# A minibinder on the helical face of an SgcJ/EcaC family oxidoreductase

The surface covered by this binder is largely helical and polar, and it belongs to an SgcJ/EcaC family oxidoreductase from Serratia marcescens. It runs along one helix, through a short loop and into the next helix, with a separate loop at its edge. The binder is a helical miniprotein of 91 residues.

Target sequence: MKINPALTLTSLFVIAPFSVSAANDCQQLQTKQVESLFEQWEASIRSGIAEKVVKNYTKDAILIPTLSNEVRDSNESRESYFTEFLKKNPSAKINYRKIETGCNFATDSGTYTFTLNNKEIVKARYTFTYKRIGDEWLISSHHSSMMPEDT

Starting binder sequence: SELLLEDVMYVQVNFVLRRRGIELDVEELDELVARFKGTEFGKYFESKVMELIEENGGSADMSEFEDLFEENYDETEEIVEEYLEELEEEQ

In silico complex, binder last:
């Protein structure tokens, strides 16, 4: 009778690889790189192709759009919104911006102005939240609301 | 940056379409942009876009392309007109 119960303790130990893998995948963008994510979104807006705009968003992203009361939380609902929005031939210009960055995330918040078709001006407030998905940086949330005052 | 380059090619074509008041469906726009990219002029324009992106450190504001869009309007319009003529002939 020589079986040592020490084998039980060896199987319970620390699966350190799980923790280390997560720590090795941290990336933090520079401010200029976050600015380029907006420019990518704005170029897709000007392309006139709703599917190109939707590609900037994660599959489960939330869009709270400027010109609709409906929250858009699927690819299809976001595409539906942009299909109609792009008929107005929009372009956007940042007026005020504050960027924050961290490990695998960034936020870009401020005000921007849409110019539509016939020089119609829509001033709005925005927040973009970005997260890292593999080697891509995608919008995980986008809130846009009209300015409540005429300034 | 490849996504930005591709989207800018669409923006140039749309710059012409919007100024002309022409609406194309998604399939027609995709076909026209593929046509544009396949021309000698389209390849020249693409190289200018890449040059501008590189000069700006891999990213660029759409306002930085506006002069490029205007300078290349006439040649782009010529390609757009040829495509529209082909569409009309297919009907």
């Amino acid at each position: 009778m020589k079986i040592n119960p020490a084998l039980t303790l060896t199987s319970l130990f620390v699966i350190a690889p799980f923790s280390v893998s997560a720590a090795n995948d941290c990336q933090q963008l520079q401010t200029k790189q976050v600015e380029s994510l907006f420019e990518q979104w704005e170029a897709s807006i000007r392309s006139g192709i709703a599917e190109k705009v939707v590609k900037n968003y994660t599959k489960d992203a939330i869009l709270i759009p400027t010109l609709s009361n409906e929250v858009r939380d699927s690819n299809e609902s976001r595409e539906s919104y942009f299909t109609e929005f792009l008929k107005k031939n929009p372009s956007a210009k940042i007026n005020y911006r504050k960027i924050e960055t961290g490990c695998n995330f960034a936020t870009d918040s401020g005000t921007y102005t849409f110019t539509l078709n016939n020089k119609e001006i829509v001033k709005a407030r925005y927040t973009f939240t970005y997260k890292r998905i593999g080697d891509e940086w995608l919008i995980s949330s986008h809130h846009s609301s009209m300015m409540p005052e005429d300034t | 940056s490849e996504l930005l380059l591709e989207d800018v090619m669409y923006v140039q074509v749309n710059f012409v379409l919007r100024r002309r008041g022409i609406e194309l469906d998604v399939e027609e726009l995709d076909e026209l942009v593929a046509r544009f990219k396949g021309t000698e002029f389209g390849k020249y324009f693409e190289s200018k876009v890449m040059e501008l992106i590189e000069e700006n450190g891999g990213s660029a504001d759409m306002s930085e392309f506006e002069d490029l869009f205007e300078e290349n309007y006439d040649e782009t319009e010529e390609i757009v007109e040829e495509y529209l003529e082909e569409l009309e002939e297919e009907q």

At the start, the binder's first helix lies across target residues Q40, A43, S44, R46, S47, I49 and K52, and reaches N89 at the edge. Its second helix meets target I49, while a loop and the beginning of its fourth helix face the target stretch from S36 to R46.

All structures and effects on binding here are computed estimates, and none has been measured. Each design makes one or two replacements in the template, meaning the best binder so far, and is compared with it.

## The first helix

Q: Is the V11A design predicted to be a stronger binder than the template?

A: No, much weaker. Binder V11, in the first helix, packs against target R46, and with alanine there the binder has no reliable modelled position on the target. Arginine has a hydrocarbon stem beneath its charged tip, which makes a good resting place for a small nonpolar group. Alanine is probably too short to supply that support. The template keeps V11.

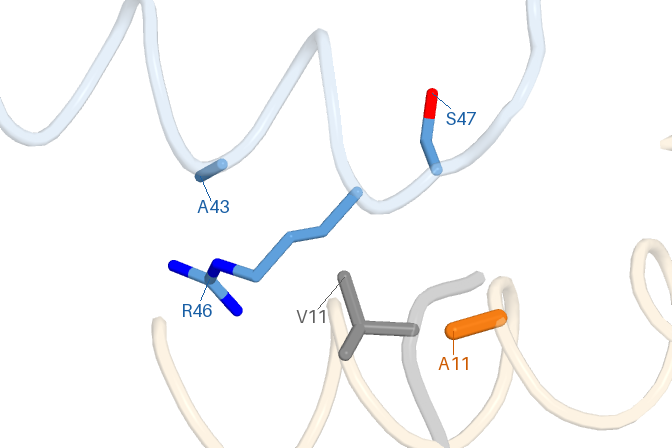
V11A near target A43, R46 and S47, with the old side chain in gray, the new one in orange and the target's residues in blue. In every panel, a dashed line is a polar contact in that particular model; the description keeps to bonds found in a majority of the models.

Q: How does the L3R design stack up against the template on predicted binding?

A: Far ahead of it. Binder L3, near the start of the first helix, only grazes target Q40. Arginine packs against Q40 and forms hydrogen bonds with target S44, N56 and the backbone of K52. Binder D7 also switches from packing against target S44 to hydrogen bonding with it. A longer, more flexible side chain seems to reach surface that branched leucine misses, although this result cannot separate the packing from the polar contacts. L3R enters the template.

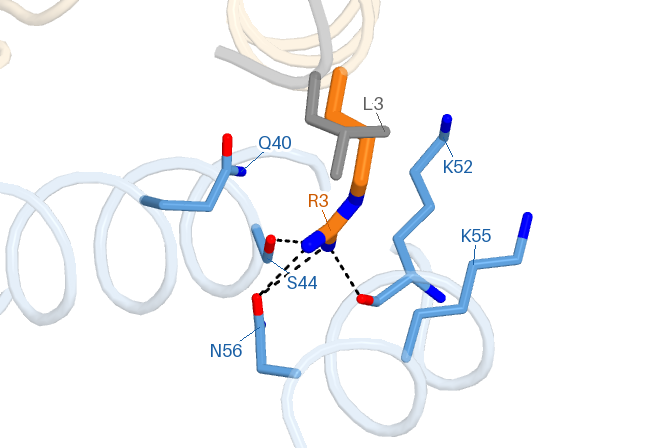
L3R with target Q40, S44, K52, K55 and N56.

## The loops and charged contacts

Q: Does S59M improve predicted binding to the target?

A: Yes. Binder S59, in the loop before the fourth helix, makes only glancing contact with target S36 and E39. Methionine lies along target K32, Q33 and S36, and its neighbor, binder A60, gains a backbone hydrogen bond to S36 and packing against E39.

At the other end, binder R3 loses its hydrogen bonds to target S44 and K52, and the backbone of binder L4 loses its bond to Q40. The better-seated loop apparently outweighs this, perhaps because flexible methionine can follow the carbon portions of polar side chains. S59M is carried forward.

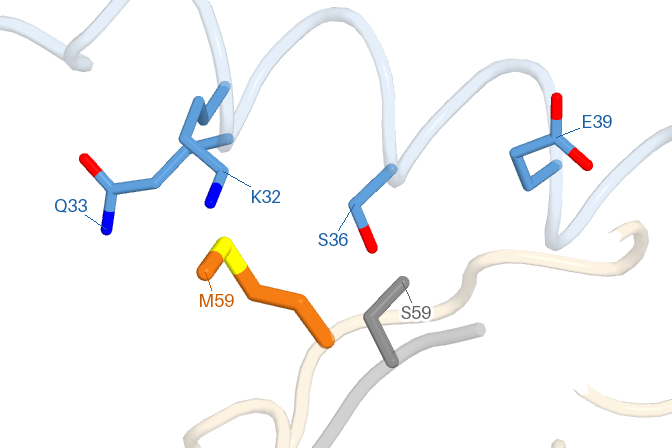
S59M with target K32, Q33, S36 and E39.

Q: Is the interaction with the target likely to be reinforced by E6D together with E66R?

A: No, it is likely left about as it is. In this template, binder E6 in the first helix scarcely reaches target K52, whereas aspartate forms a salt bridge with it. In the fourth helix, binder E66 has a salt bridge with target R46, and arginine, now of the same charge as that partner, finds no lasting contact. The gain and loss may cancel, or both may matter little. Neither replacement is kept.

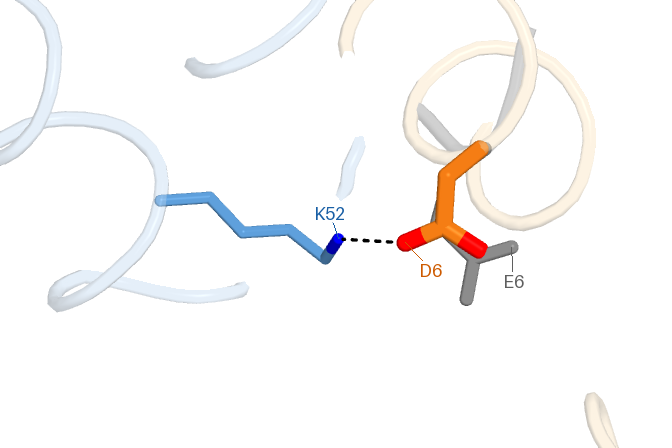
E6D with target K52.

Q: Could you tell me whether the D61P design is expected to lose or gain affinity relative to the template?

A: It is expected to lose affinity. Binder D61 sits in the loop close to target E39, an apparently awkward pairing of negative charges. Proline removes the repulsion and packs against E39, but binder M59 loses contact with target K32 and Q33, and binder D7 stops packing against S44. Proline restricts the backbone, so it may bend the loop away from the shape that seats M59. D61 stays.

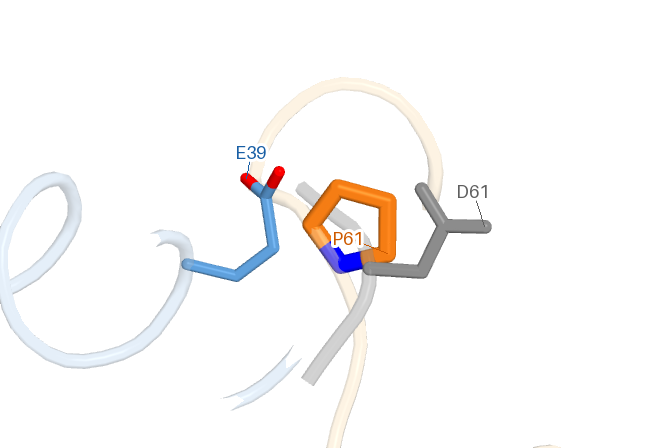
D61P with target E39.

Q: Is the design with E23Q and E64A predicted to be a stronger binder than the template?

A: Yes, stronger. Binder E23, in the loop after the first helix, has no lasting contact with the target, while glutamine forms a hydrogen bond with target N89. Its amide can both donate and accept such bonds, which suits an asparagine partner. Binder position 64, in the fourth helix, makes no stable contact as either glutamate or alanine.

Elsewhere, the backbone of binder L4 regains its bond to target Q40, and binder A60 packs against S36. Since the replacements come together and each also removes a negative charge, neither can take the credit alone. Both join the template.

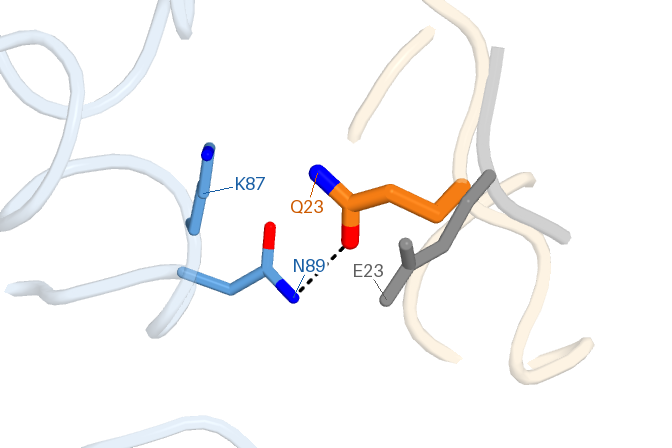
E23Q with target K87 and N89.

## Along the first helix and across to the loop

Q: How does the L4H design compare with the template on predicted binding?

A: It falls far behind. Binder L4, in the first helix, hydrogen bonds to target Q40 through its backbone. Histidine packs against Q40 instead, and the bond disappears. Binder D61 comes to rest against target E39, but binder R3 loses its packing on Q40, E6 its salt bridge to K52, and M59 its contact with Q33. Such scattered changes suggest that the rigid, polar ring shifts how the whole binder sits. Even a residue that binds through its backbone can need a particular side chain, and L4 is retained.

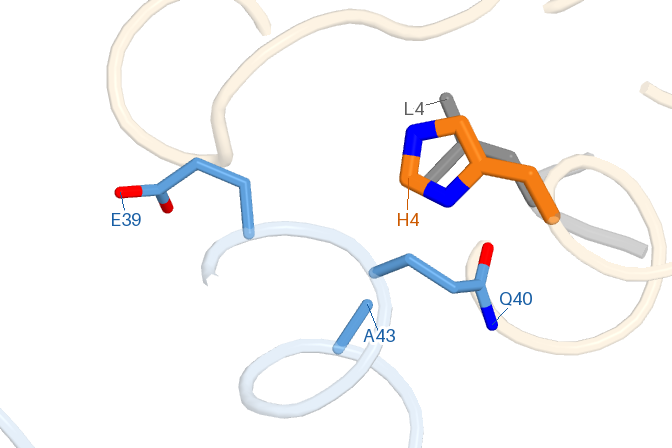
L4H with target E39, Q40 and A43.

Q: Does R18Q improve binding in the prediction?

A: No, it is roughly neutral. Binder R18, late in the first helix, packs against target N89 and hydrogen bonds with it, and glutamine does both as well. The positive charge therefore seems unnecessary. Binder Q23 loses its own bond to N89 and binder E6 its salt bridge to target K52, with no evident cost overall. The template keeps R18.

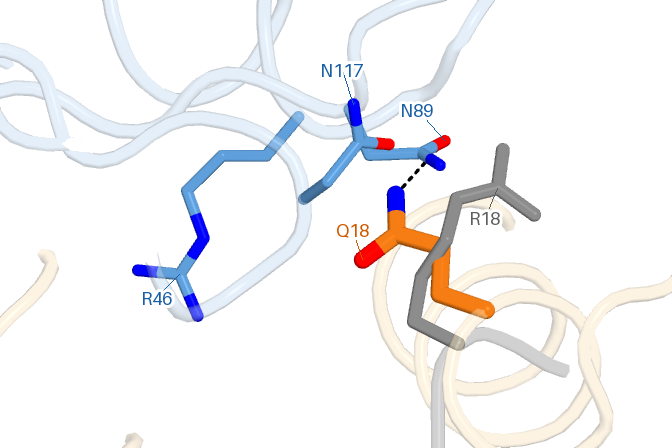
R18Q with target R46, N89 and N117.

Q: Are N14Y and M59Q together likely to reinforce the interaction?

A: No, they are likely to undermine it severely. In the template, binder N14 in the first helix hydrogen bonds to the backbone of target R46 and S47, and binder M59 in the loop packs against target K32, Q33 and S36. With both replaced, the prediction settles on no dependable arrangement of the complex. Tyrosine may be too bulky for the spot where a small amide meets the backbone, and glutamine may pack less well than methionine. Either or both could be responsible, and neither is adopted.

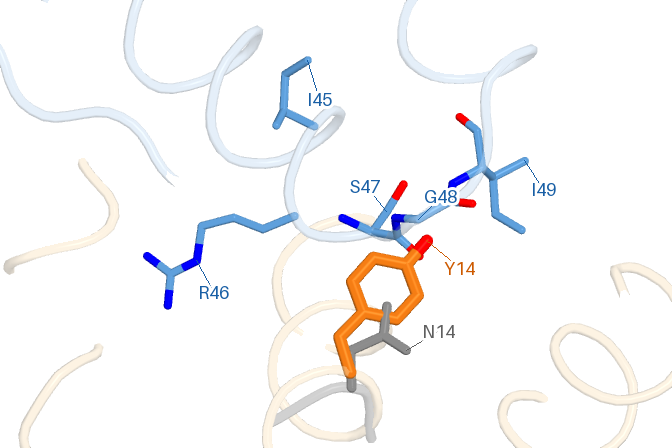
N14Y, overlaid on the template's pose, with target I45, R46, S47, G48 and I49.

Q: Would you expect the design with V11F and D61E to gain or lose affinity?

A: It is predicted to lose a great deal. Binder V11 rests on target R46 and binder D61 lies near the like-charged E39, but the new design cannot be placed on the target with confidence. Phenylalanine may overfill the space that alanine probably underfills, while glutamate keeps the negative charge in the loop. The V11A result makes position 11 the likelier cause, though this pair does not isolate it. The template is unchanged.

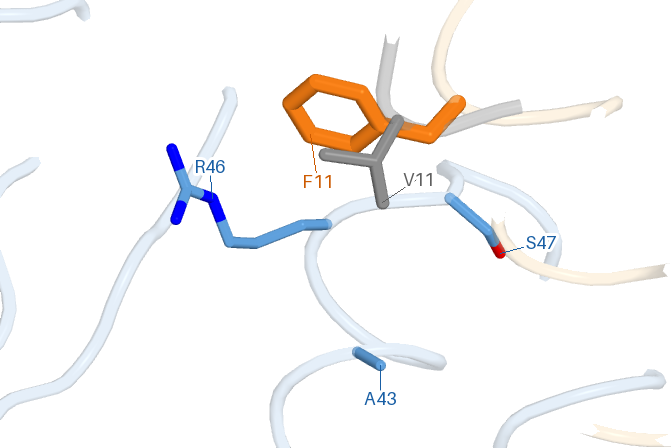
V11F with target A43, R46 and S47.

Q: Is the R3M design a stronger predicted binder than the template?

A: No, it is about equivalent. Binder R3 now packs against target Q40 and K55 and hydrogen bonds to N56. Methionine keeps only the Q40 contact, and binder A60 loses its packing against target S36. This sheds light on L3R: arginine and methionine are both long and unbranched, and both reach Q40 better than leucine does. That reach probably matters more than the charge or the hydrogen bonds. R3 remains in the template.

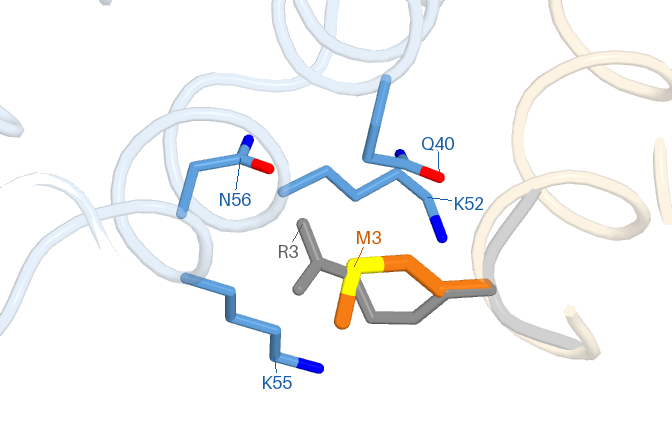
R3M with target Q40, K52, K55 and N56.

Q: Where does the design with V11H and A60L stand against the template on modelled binding?

A: Far behind it. Histidine at binder position 11 still packs against target R46, as valine does. In the loop, binder A60 nestles against target S36, E39 and Q40 with a backbone hydrogen bond to S36, whereas leucine only brushes S36, E39 and A43. Binder R3 and L4 also lose their contacts with Q40, and binder E6 its salt bridge to target K52. Extra bulk at either position could be prying the surfaces apart. Both replacements are dropped.

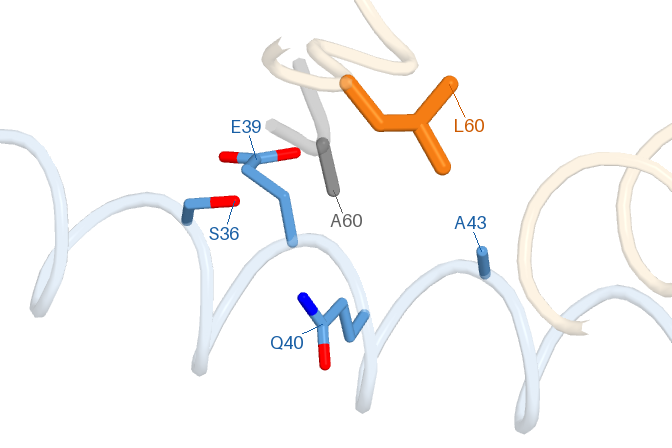
A60L with target S36, E39, Q40 and A43.

Q: Is E6Q predicted to improve binding to the target?

A: No, it makes little difference. Binder E6 forms a salt bridge with target K52 in this template, and uncharged glutamine hardly touches that lysine. The bridge seems dispensable, perhaps because water competes for it and binder D7 also pairs with K52. This agrees with the level result for the design containing E6D. E6 is kept.

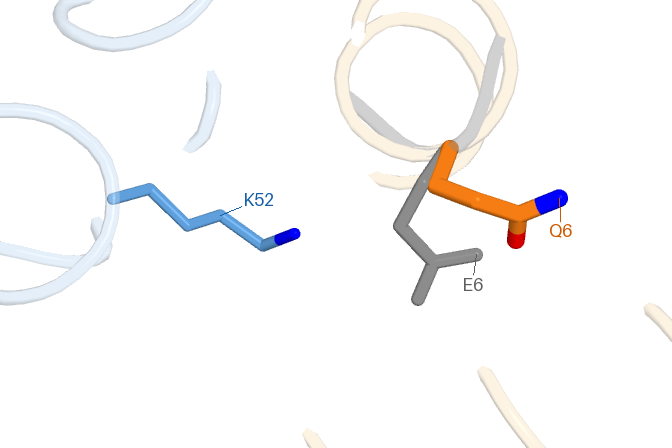
E6Q with target K52.

## The fourth helix and its adjoining loop

Q: Is the interaction likely to be strengthened by M62V with E66K?

A: No, it is likely weakened. Binder M62, at the start of the fourth helix, packs against target A43 and makes a backbone hydrogen bond to E39. Valine only packs against E39. Lysine at binder position 66 gives up the salt bridge with target R46 and makes no lasting contact. Binder V11 gains packing on A43, but binder R3, L4 and D7 all lose contacts with target Q40.

An earlier charge reversal at position 66 is tolerated alongside E6D, so suspicion leans toward the shorter, branched valine, although it is never tried alone. Neither replacement is carried forward.

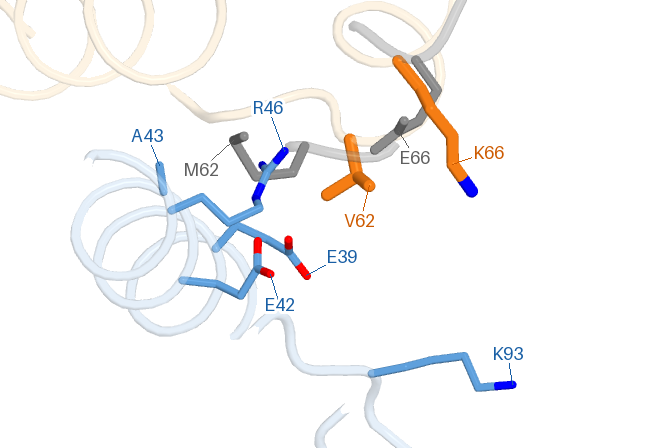
M62V and E66K with target E39, E42, A43, R46 and K93.

Q: Can you say whether the A60Y design gains or loses predicted affinity?

A: It loses predicted affinity. Tyrosine in the binder's loop packs against target E39 but gives up alanine's contacts with S36 and Q40, including the backbone hydrogen bond. Binder R3 gains a bond to the backbone of target K55, yet R3 and L4 lose their hold on Q40, and binder E6 loses its bridge to K52. These losses echo the design containing A60L and suggest that only a small residue lets the loop lie close. A60 stays.

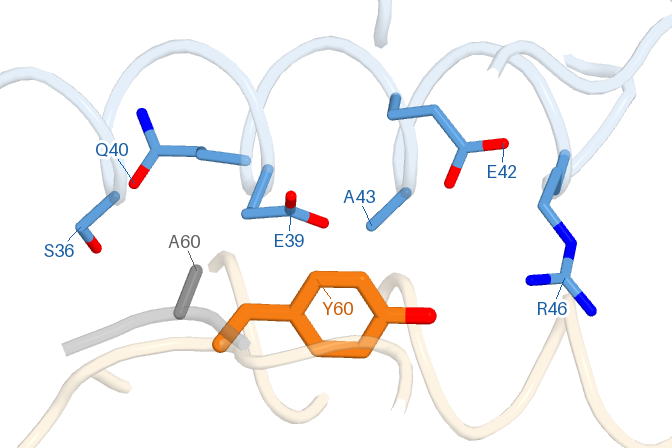
A60Y with target S36, E39, Q40, E42, A43 and R46.

## The whole interface

The best design overall is the template carrying L3R, S59M, E23Q and E64A. It is predicted to bind far better than the starting binder, and its interface is modelled with confidence.

Final binder sequence: SERLLEDVMYVQVNFVLRRRGIQLDVEELDELVARFKGTEFGKYFESKVMELIEENGGMADMSAFEDLFEENYDETEEIVEEYLEELEEEQ

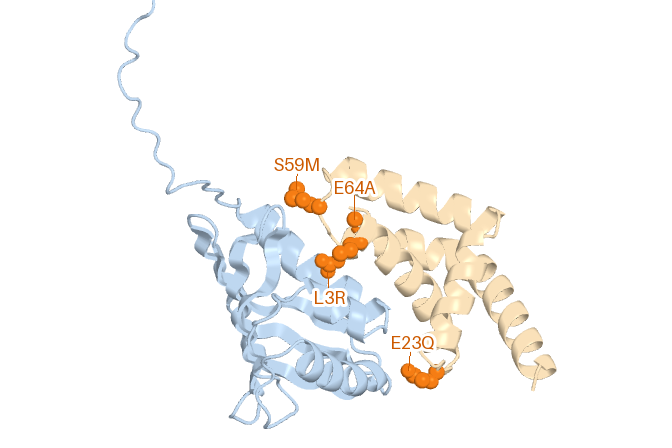
The whole final complex, with the target in pale blue, the binder in pale orange and the side chains that differ from the start as orange spheres.

The predictions favor a close fit along the target helix from K32 to S47. That means a long, flexible side chain such as arginine or methionine at binder position 3 to reach target Q40, and leucine rather than histidine at position 4. Valine at position 11 suits the side of target R46. In the loop, methionine at position 59 covers target K32, Q33 and S36, and a small alanine at position 60 lets the backbone approach S36.

Binder N14, against the backbone of target R46 and S47, and binder M62, against A43, look worth keeping, though each is replaced only as part of a pair. Binder D7 holds target Q40 and K52, and binder Y10, V26 and L29 surround target I49, but these positions are untested. Q23 and A64 are favored as a pair. Charge seems to matter less at binder positions 3, 6 and 18, where neutral replacements leave predicted binding about level.

The predictions argue against shrinking binder V11, putting a large side chain at position 60 or placing proline at position 61. Rings at positions 11 and 14 also appear only in designs that fare much worse, albeit with a second replacement. On this polar surface, side chains sized to let the first helix and the loop sit down together appear to count for more than any one salt bridge.